# Tuning a nanobody against a Bradyrhizobium transposase

The binder, a nanobody (VHH), covers a helical surface of a Bradyrhizobium transposase, where leucines and a tryptophan lie among polar and charged side chains. Every effect on binding described here, like every structure, comes from computational prediction rather than laboratory testing.

Target sequence: MTSRADKLGRIVSLVKLQLRLSEWQLAHLRQQEQTLQDEQAWLVGALNEGKPPVGSSSESIARRLTKTSVGARAVQERASRQLDQVRSENRRVKQLEEVAKAALADKRRDAEKRSLEEMTGIHPAVRDWTPRPASRNKT

Starting binder: EVKLVESGGGLVQPGGSLRLSCAASGSISNLLLMGWYRQTPGKQRDLVADITIDGPTKYGDSVKGRFTISRDNTKNTVYLQMNSLKPEDTAVYYCYGMTSSRIVYWGQGTQVTVSS

In silico complex, binder last:
Amino acid sequence: MTSRADKLGRIVSLVKLQLRLSEWQLAHLRQQEQTLQDEQAWLVGALNEGKPPVGSSSESIARRLTKTSVGARAVQERASRQLDQVRSENRRVKQLEEVAKAALADKRRDAEKRSLEEMTGIHPAVRDWTPRPASRNKT
Amino acid sequence: EVKLVESGGGLVQPGGSLRLSCAASGSISNLLLMGWYRQTPGKQRDLVADITIDGPTKYGDSVKGRFTISRDNTKNTVYLQMNSLKPEDTAVYYCYGMTSSRIVYWGQGTQVTVSS
Repeated sequence: MTSRADKLGRIVSLVKLQLRLSEWQLAHLRQQEQTLQDEQAWLVGALNEGKPPVGSSSESIARRLTKTSVGARAVQERASRQLDQVRSENRRVKQLEEVAKAALADKRRDAEKRSLEEMTGIHPAVRDWTPRPASRNKT
Repeated sequence: EVKLVESGGGLVQPGGSLRLSCAASGSISNLLLMGWYRQTPGKQRDLVADITIDGPTKYGDSVKGRFTISRDNTKNTVYLQMNSLKPEDTAVYYCYGMTSSRIVYWGQGTQVTVSS
């Protein structure tokens, strides 16, 4: 038995899993960013103290700093785009949850009408409920 | 193609414990996310817990503090330790895994019944 409410519930579950993956990807990007920022700080310190590691020149440290800074900026931009994606997916989850909640409320109302009809023998078209505003409960 | 094999369900008294296992086999790609949903008759599937390949976990509100999820990446297996079980935990528990390509695999489900 696959009602509209059941189908919507499965869709909500799927988009929540997709959001979970996107959140994990954002956390991964932020870890990469932190690693590059730590490297930048170390390289700046090496240049400022004038004592680069054995086998390295100030020129090679400066080139590495430039490369690391470009990489950090690229990761930062990717993290910003991923955050926008997470925000967008979260809004979609909230919208679908509201639609699914409304569908569940409709299913309960139909079941109540059917139960009343079984007790009284009256068809739904004869007995009409005064509508109530939909509840905005989450889940 | 990935196949999920669940085990460990059954009947238990209120306050008891069960441990569920779910092993992934087949054309293994890294399952970045593994976990469990559960379903009570007439209700939608609810998140129980999941765990990412690098360790972070998430729990449903009703099981937080009572259930613990873990995984063994060398065996592609996820475990759910369920303590302080309540009649409300009675459900079919479905294992799932999600790949980096956003492909979701589901197990066949295992029944957990908490009743005196």

Numbering is sequential along each chain, not by an antibody scheme. Each round makes one binder mutation in the parent sequence, the best design so far.

## Round 1

Q: Does R102I, in CDR3, sacrifice predicted binding strength?

A: Yes, a great deal. R102 hydrogen-bonds to target S22 and the backbone of Q18, and rests against L21. Isoleucine's side chain cannot make those bonds, which may be why no reliable binding pose emerges.

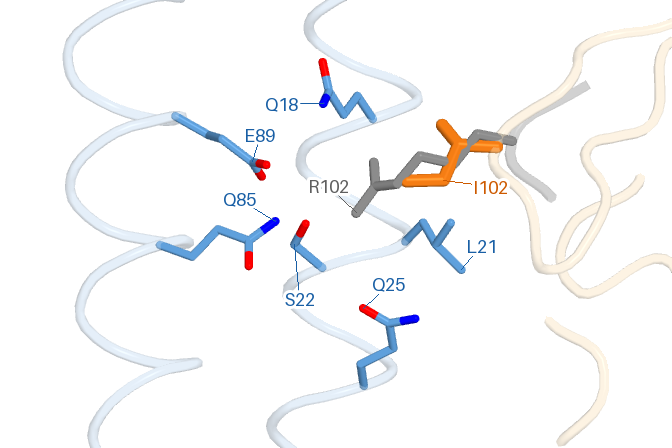
R102I beside target Q18, L21 and S22, with the old side chain gray, the new one orange and target residues blue. Here and below, any dashes link polar atoms that lie close in one sampled model; the text goes by what most predictions agree on, which may be fewer bonds.

## Round 2

Q: Is predicted binding increased, decreased or unchanged by S29V, in CDR1?

A: Essentially unchanged. Neither serine nor valine keeps a steady contact with the target, and the parent sequence stays.

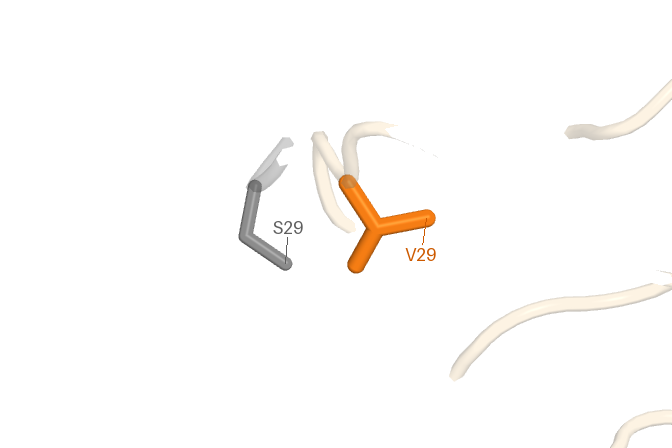
S29V, with no target residue near enough to draw.

## Round 3

Q: After the CDR3 mutation V104R, does predicted binding go down?

A: Yes, sharply. V104 lies against target L17, whereas the arginine variant finds no dependable pose. A charged group probably suits this greasy spot poorly.

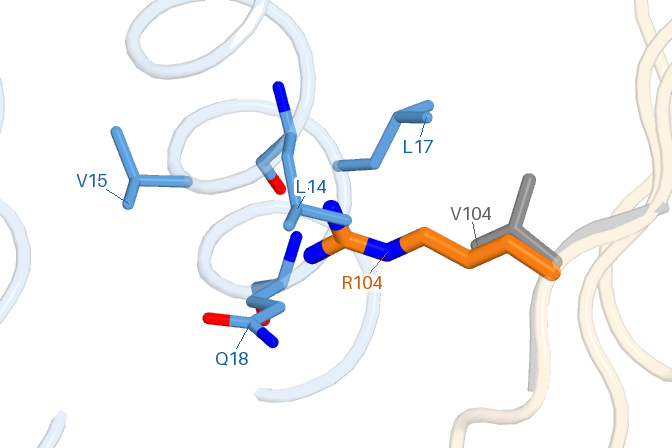
V104R laid onto the earlier pose, near target L14, V15, L17 and Q18.

## Round 4

Q: Does R102Y, in CDR3, cost predicted binding strength?

A: Yes, heavily, and the modelled pose becomes uncertain. Tyrosine can hydrogen-bond, but its rigid ring may be unable to reproduce arginine's links to target Q18 and S22.

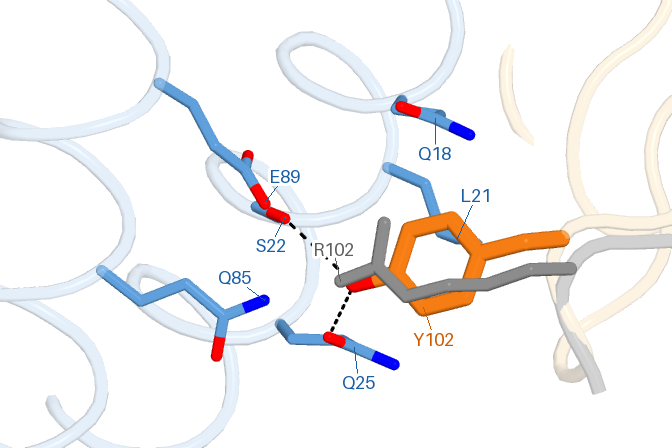
R102Y beside target Q18, L21 and S22.

## Round 5

Q: Classify the predicted effect of V104L, in CDR3, on binding: increased, decreased or unchanged?

A: Increased. Leucine keeps valine's contact with target L17 and also reaches L14, plausibly burying more hydrophobic surface. Elsewhere, the backbone of binder G42 gains a hydrogen bond to target R108. V104L joins the parent sequence.

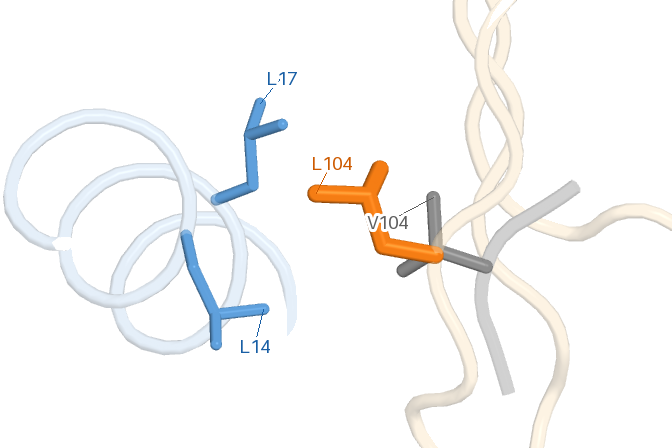
V104L beside target L14 and L17.

## Round 6

Q: With K58R, in CDR2, does predicted binding fall?

A: No, it rises instead. Both side chains lie against target R20, and arginine even brings like charges close together. Its flat guanidinium group might stack on the target's, but the contacts do not clearly explain the gain. K58R is carried forward.

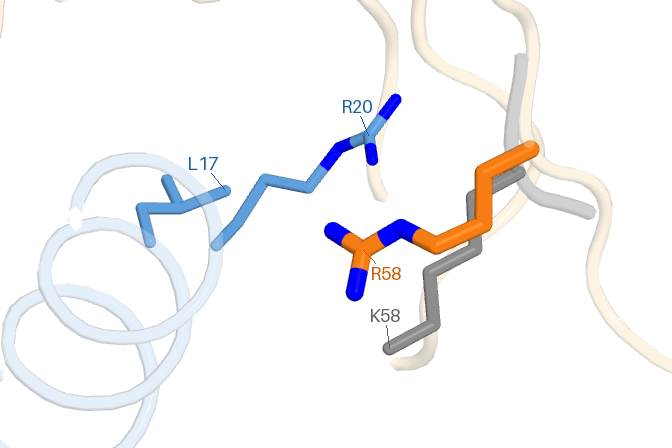
K58R beside target L17 and R20.

## Round 7

Q: Does R102K, in CDR3, sacrifice predicted binding strength?

A: No, strength is roughly preserved. In the current parent sequence, R102 hydrogen-bonds to target Q18 and S22 and forms a salt bridge with E89. Lysine, also long and positive, engages all three, although binder W106 loses contact with target S13. Arginine stays.

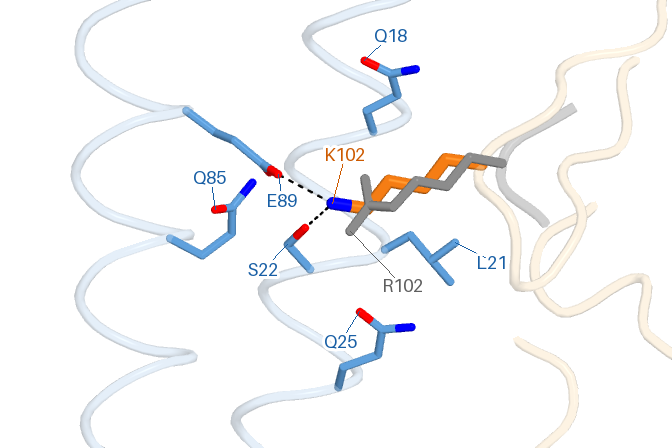
R102K beside target Q18, S22 and E89.

## Round 8

Q: Is predicted binding increased, decreased or unchanged by L32F, in CDR1?

A: Decreased. Leucine nestles against target L21 and W24. Phenylalanine keeps both and adds R20, but binder D54 loses its hydrogen bond to target H28. The bulkier ring may nudge the neighbouring loop out of place.

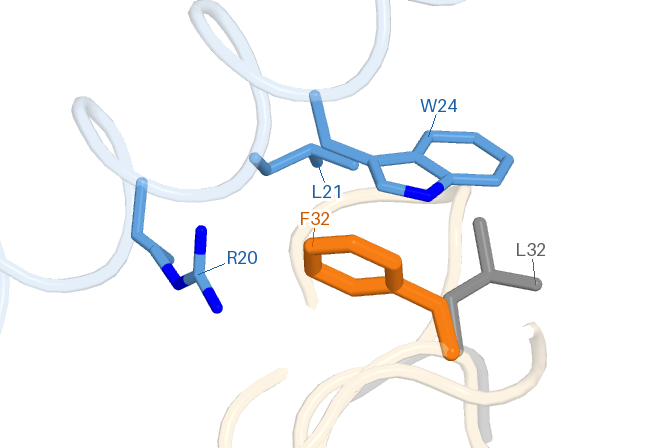
L32F beside target R20, L21 and W24.

## Round 9

Q: After the CDR3 mutation R102E, does predicted binding go down?

A: No, it stays about level, but the binder adopts a different pose. Arginine's links to target Q18, S22 and E89 give way to glutamate's packing and salt bridge with R20. This does not show that the original site accepts a negative charge. The parent sequence stays.

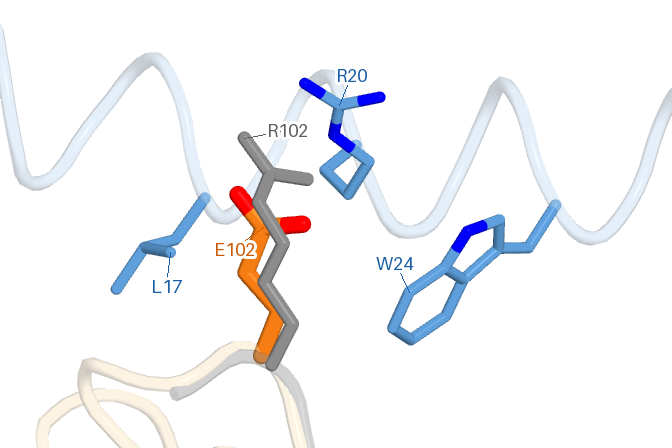
R102E near target L17, R20 and W24, with the old binder laid onto the new pose.

## Round 10

Q: Does R58H, in CDR2, cost predicted binding strength?

A: Yes, a large amount. Histidine still touches target R20, without the like-charge pairing, and binder R102 gains contact with target L21. These contacts do not account for the loss, though histidine may be too short to match lysine or arginine.

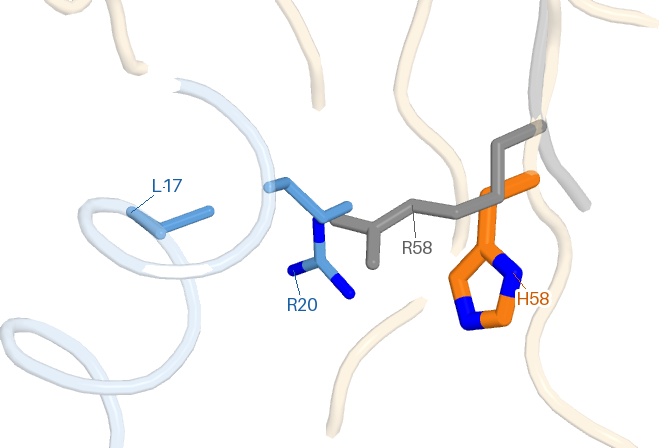
R58H beside target L17 and R20.

## Round 11

Q: Classify the predicted effect of R102W, in CDR3, on binding: increased, decreased or unchanged?

A: Decreased. Tryptophan spreads over target Q18, L21, S22 and Q25, but gives up arginine's hydrogen bonds and its salt bridge with E89. Broader packing apparently cannot fully replace them.

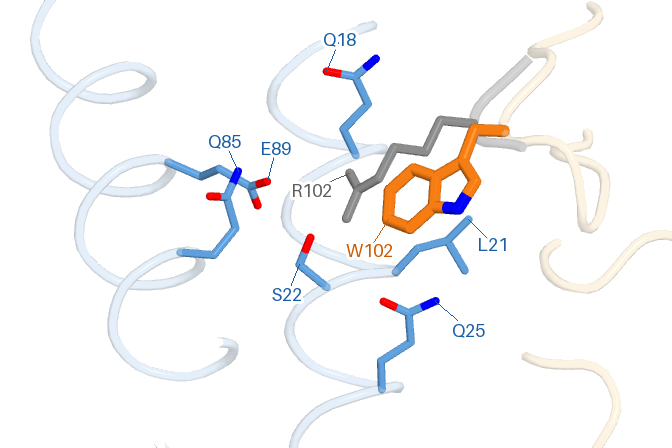
R102W beside target Q18, L21, S22, Q25 and E89.

## Round 12

Q: With T99D, in CDR3, does predicted binding fall?

A: No, it holds about level. Threonine and aspartate both merely graze target L21, so the new charge probably has little to act on. The mutation is not kept.

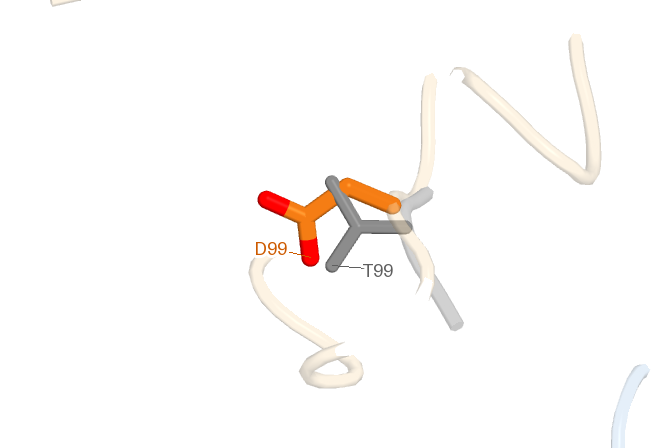
T99D, with no target residue near enough to draw.

## Round 13

Q: Does L33Y, in CDR1, sacrifice predicted binding strength?

A: Yes, severely. L33 presses against target R20, while the tyrosine variant has no convincing pose. The larger ring likely crowds that contact.

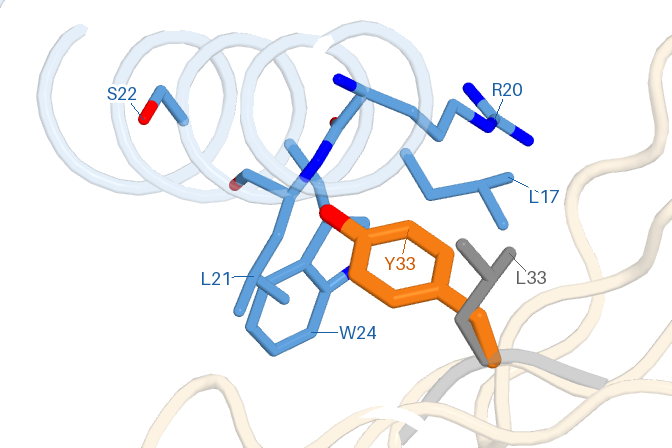
L33Y laid onto the earlier pose, near target R20, L21 and W24.

## Round 14

Q: Is predicted binding increased, decreased or unchanged by P56N, in CDR2?

A: Increased. In the current parent sequence, proline only brushes target R20. Asparagine hydrogen-bonds to it through both backbone and side chain, and lies against W24. These gains seem to outweigh binder W106 losing contact with target L17. P56N enters the parent sequence.

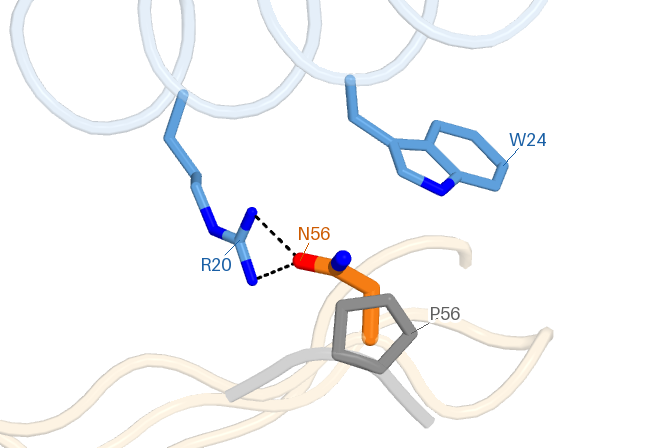
P56N beside target R20 and W24.

## Round 15

Q: After the CDR2 mutation D50N, does predicted binding go down?

A: Yes, steeply. D50 forms a salt bridge with target R20. Asparagine is similar in size but neutral, and no trustworthy pose remains, suggesting that the charge anchors the binder.

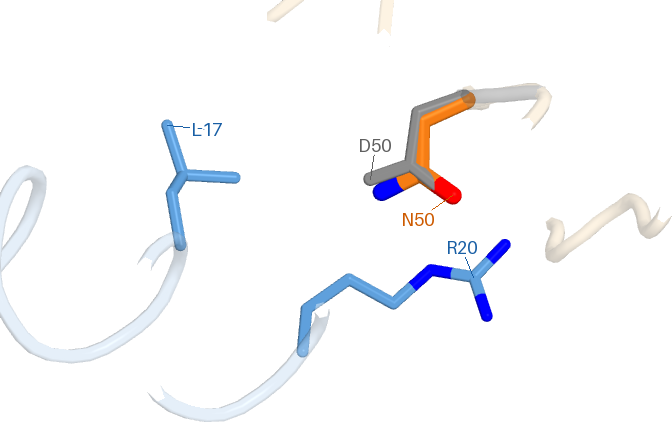
D50N laid onto the earlier pose, near target L17 and R20.

## The best design

The best design combines V104L, K58R and P56N. Its predicted binding is far better than the starting binder's, though confidence in the modelled interface is only moderate.

Final binder: EVKLVESGGGLVQPGGSLRLSCAASGSISNLLLMGWYRQTPGKQRDLVADITIDGNTRYGDSVKGRFTISRDNTKNTVYLQMNSLKPEDTAVYYCYGMTSSRILYWGQGTQVTVSS

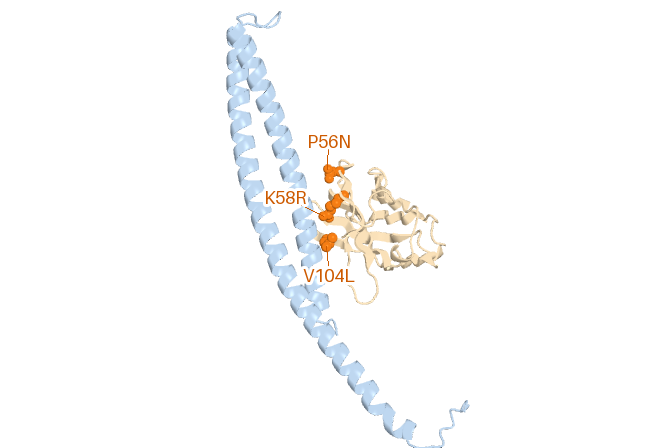
The final complex, target pale blue and binder pale orange, with side chains that differ from the start as orange spheres.

## What this target wants

Around target R20, the predictions favor a negative charge at binder position 50, arginine at 58, a hydrogen-bonding asparagine at 56 and leucine at 33.

Along target L14, L17 and L21, they favor hydrophobic side chains, with leucine at binder positions 104 and 32. Binder Y96 and M98 also cover this strip, and T52, I53 and D54 meet target W24, though none of these five is tested by mutation.

Facing target Q18, S22 and E89, binder position 102 does best with long, flexible arginine or lysine. Glutamate matches them only in another pose.

The predictions argue against neutralizing binder D50, or placing aromatic rings at 32, 33 or 102, isoleucine at 102, histidine at 58 or arginine at 104. The mutations tried at 29 and 99, with little or no target contact, make little difference.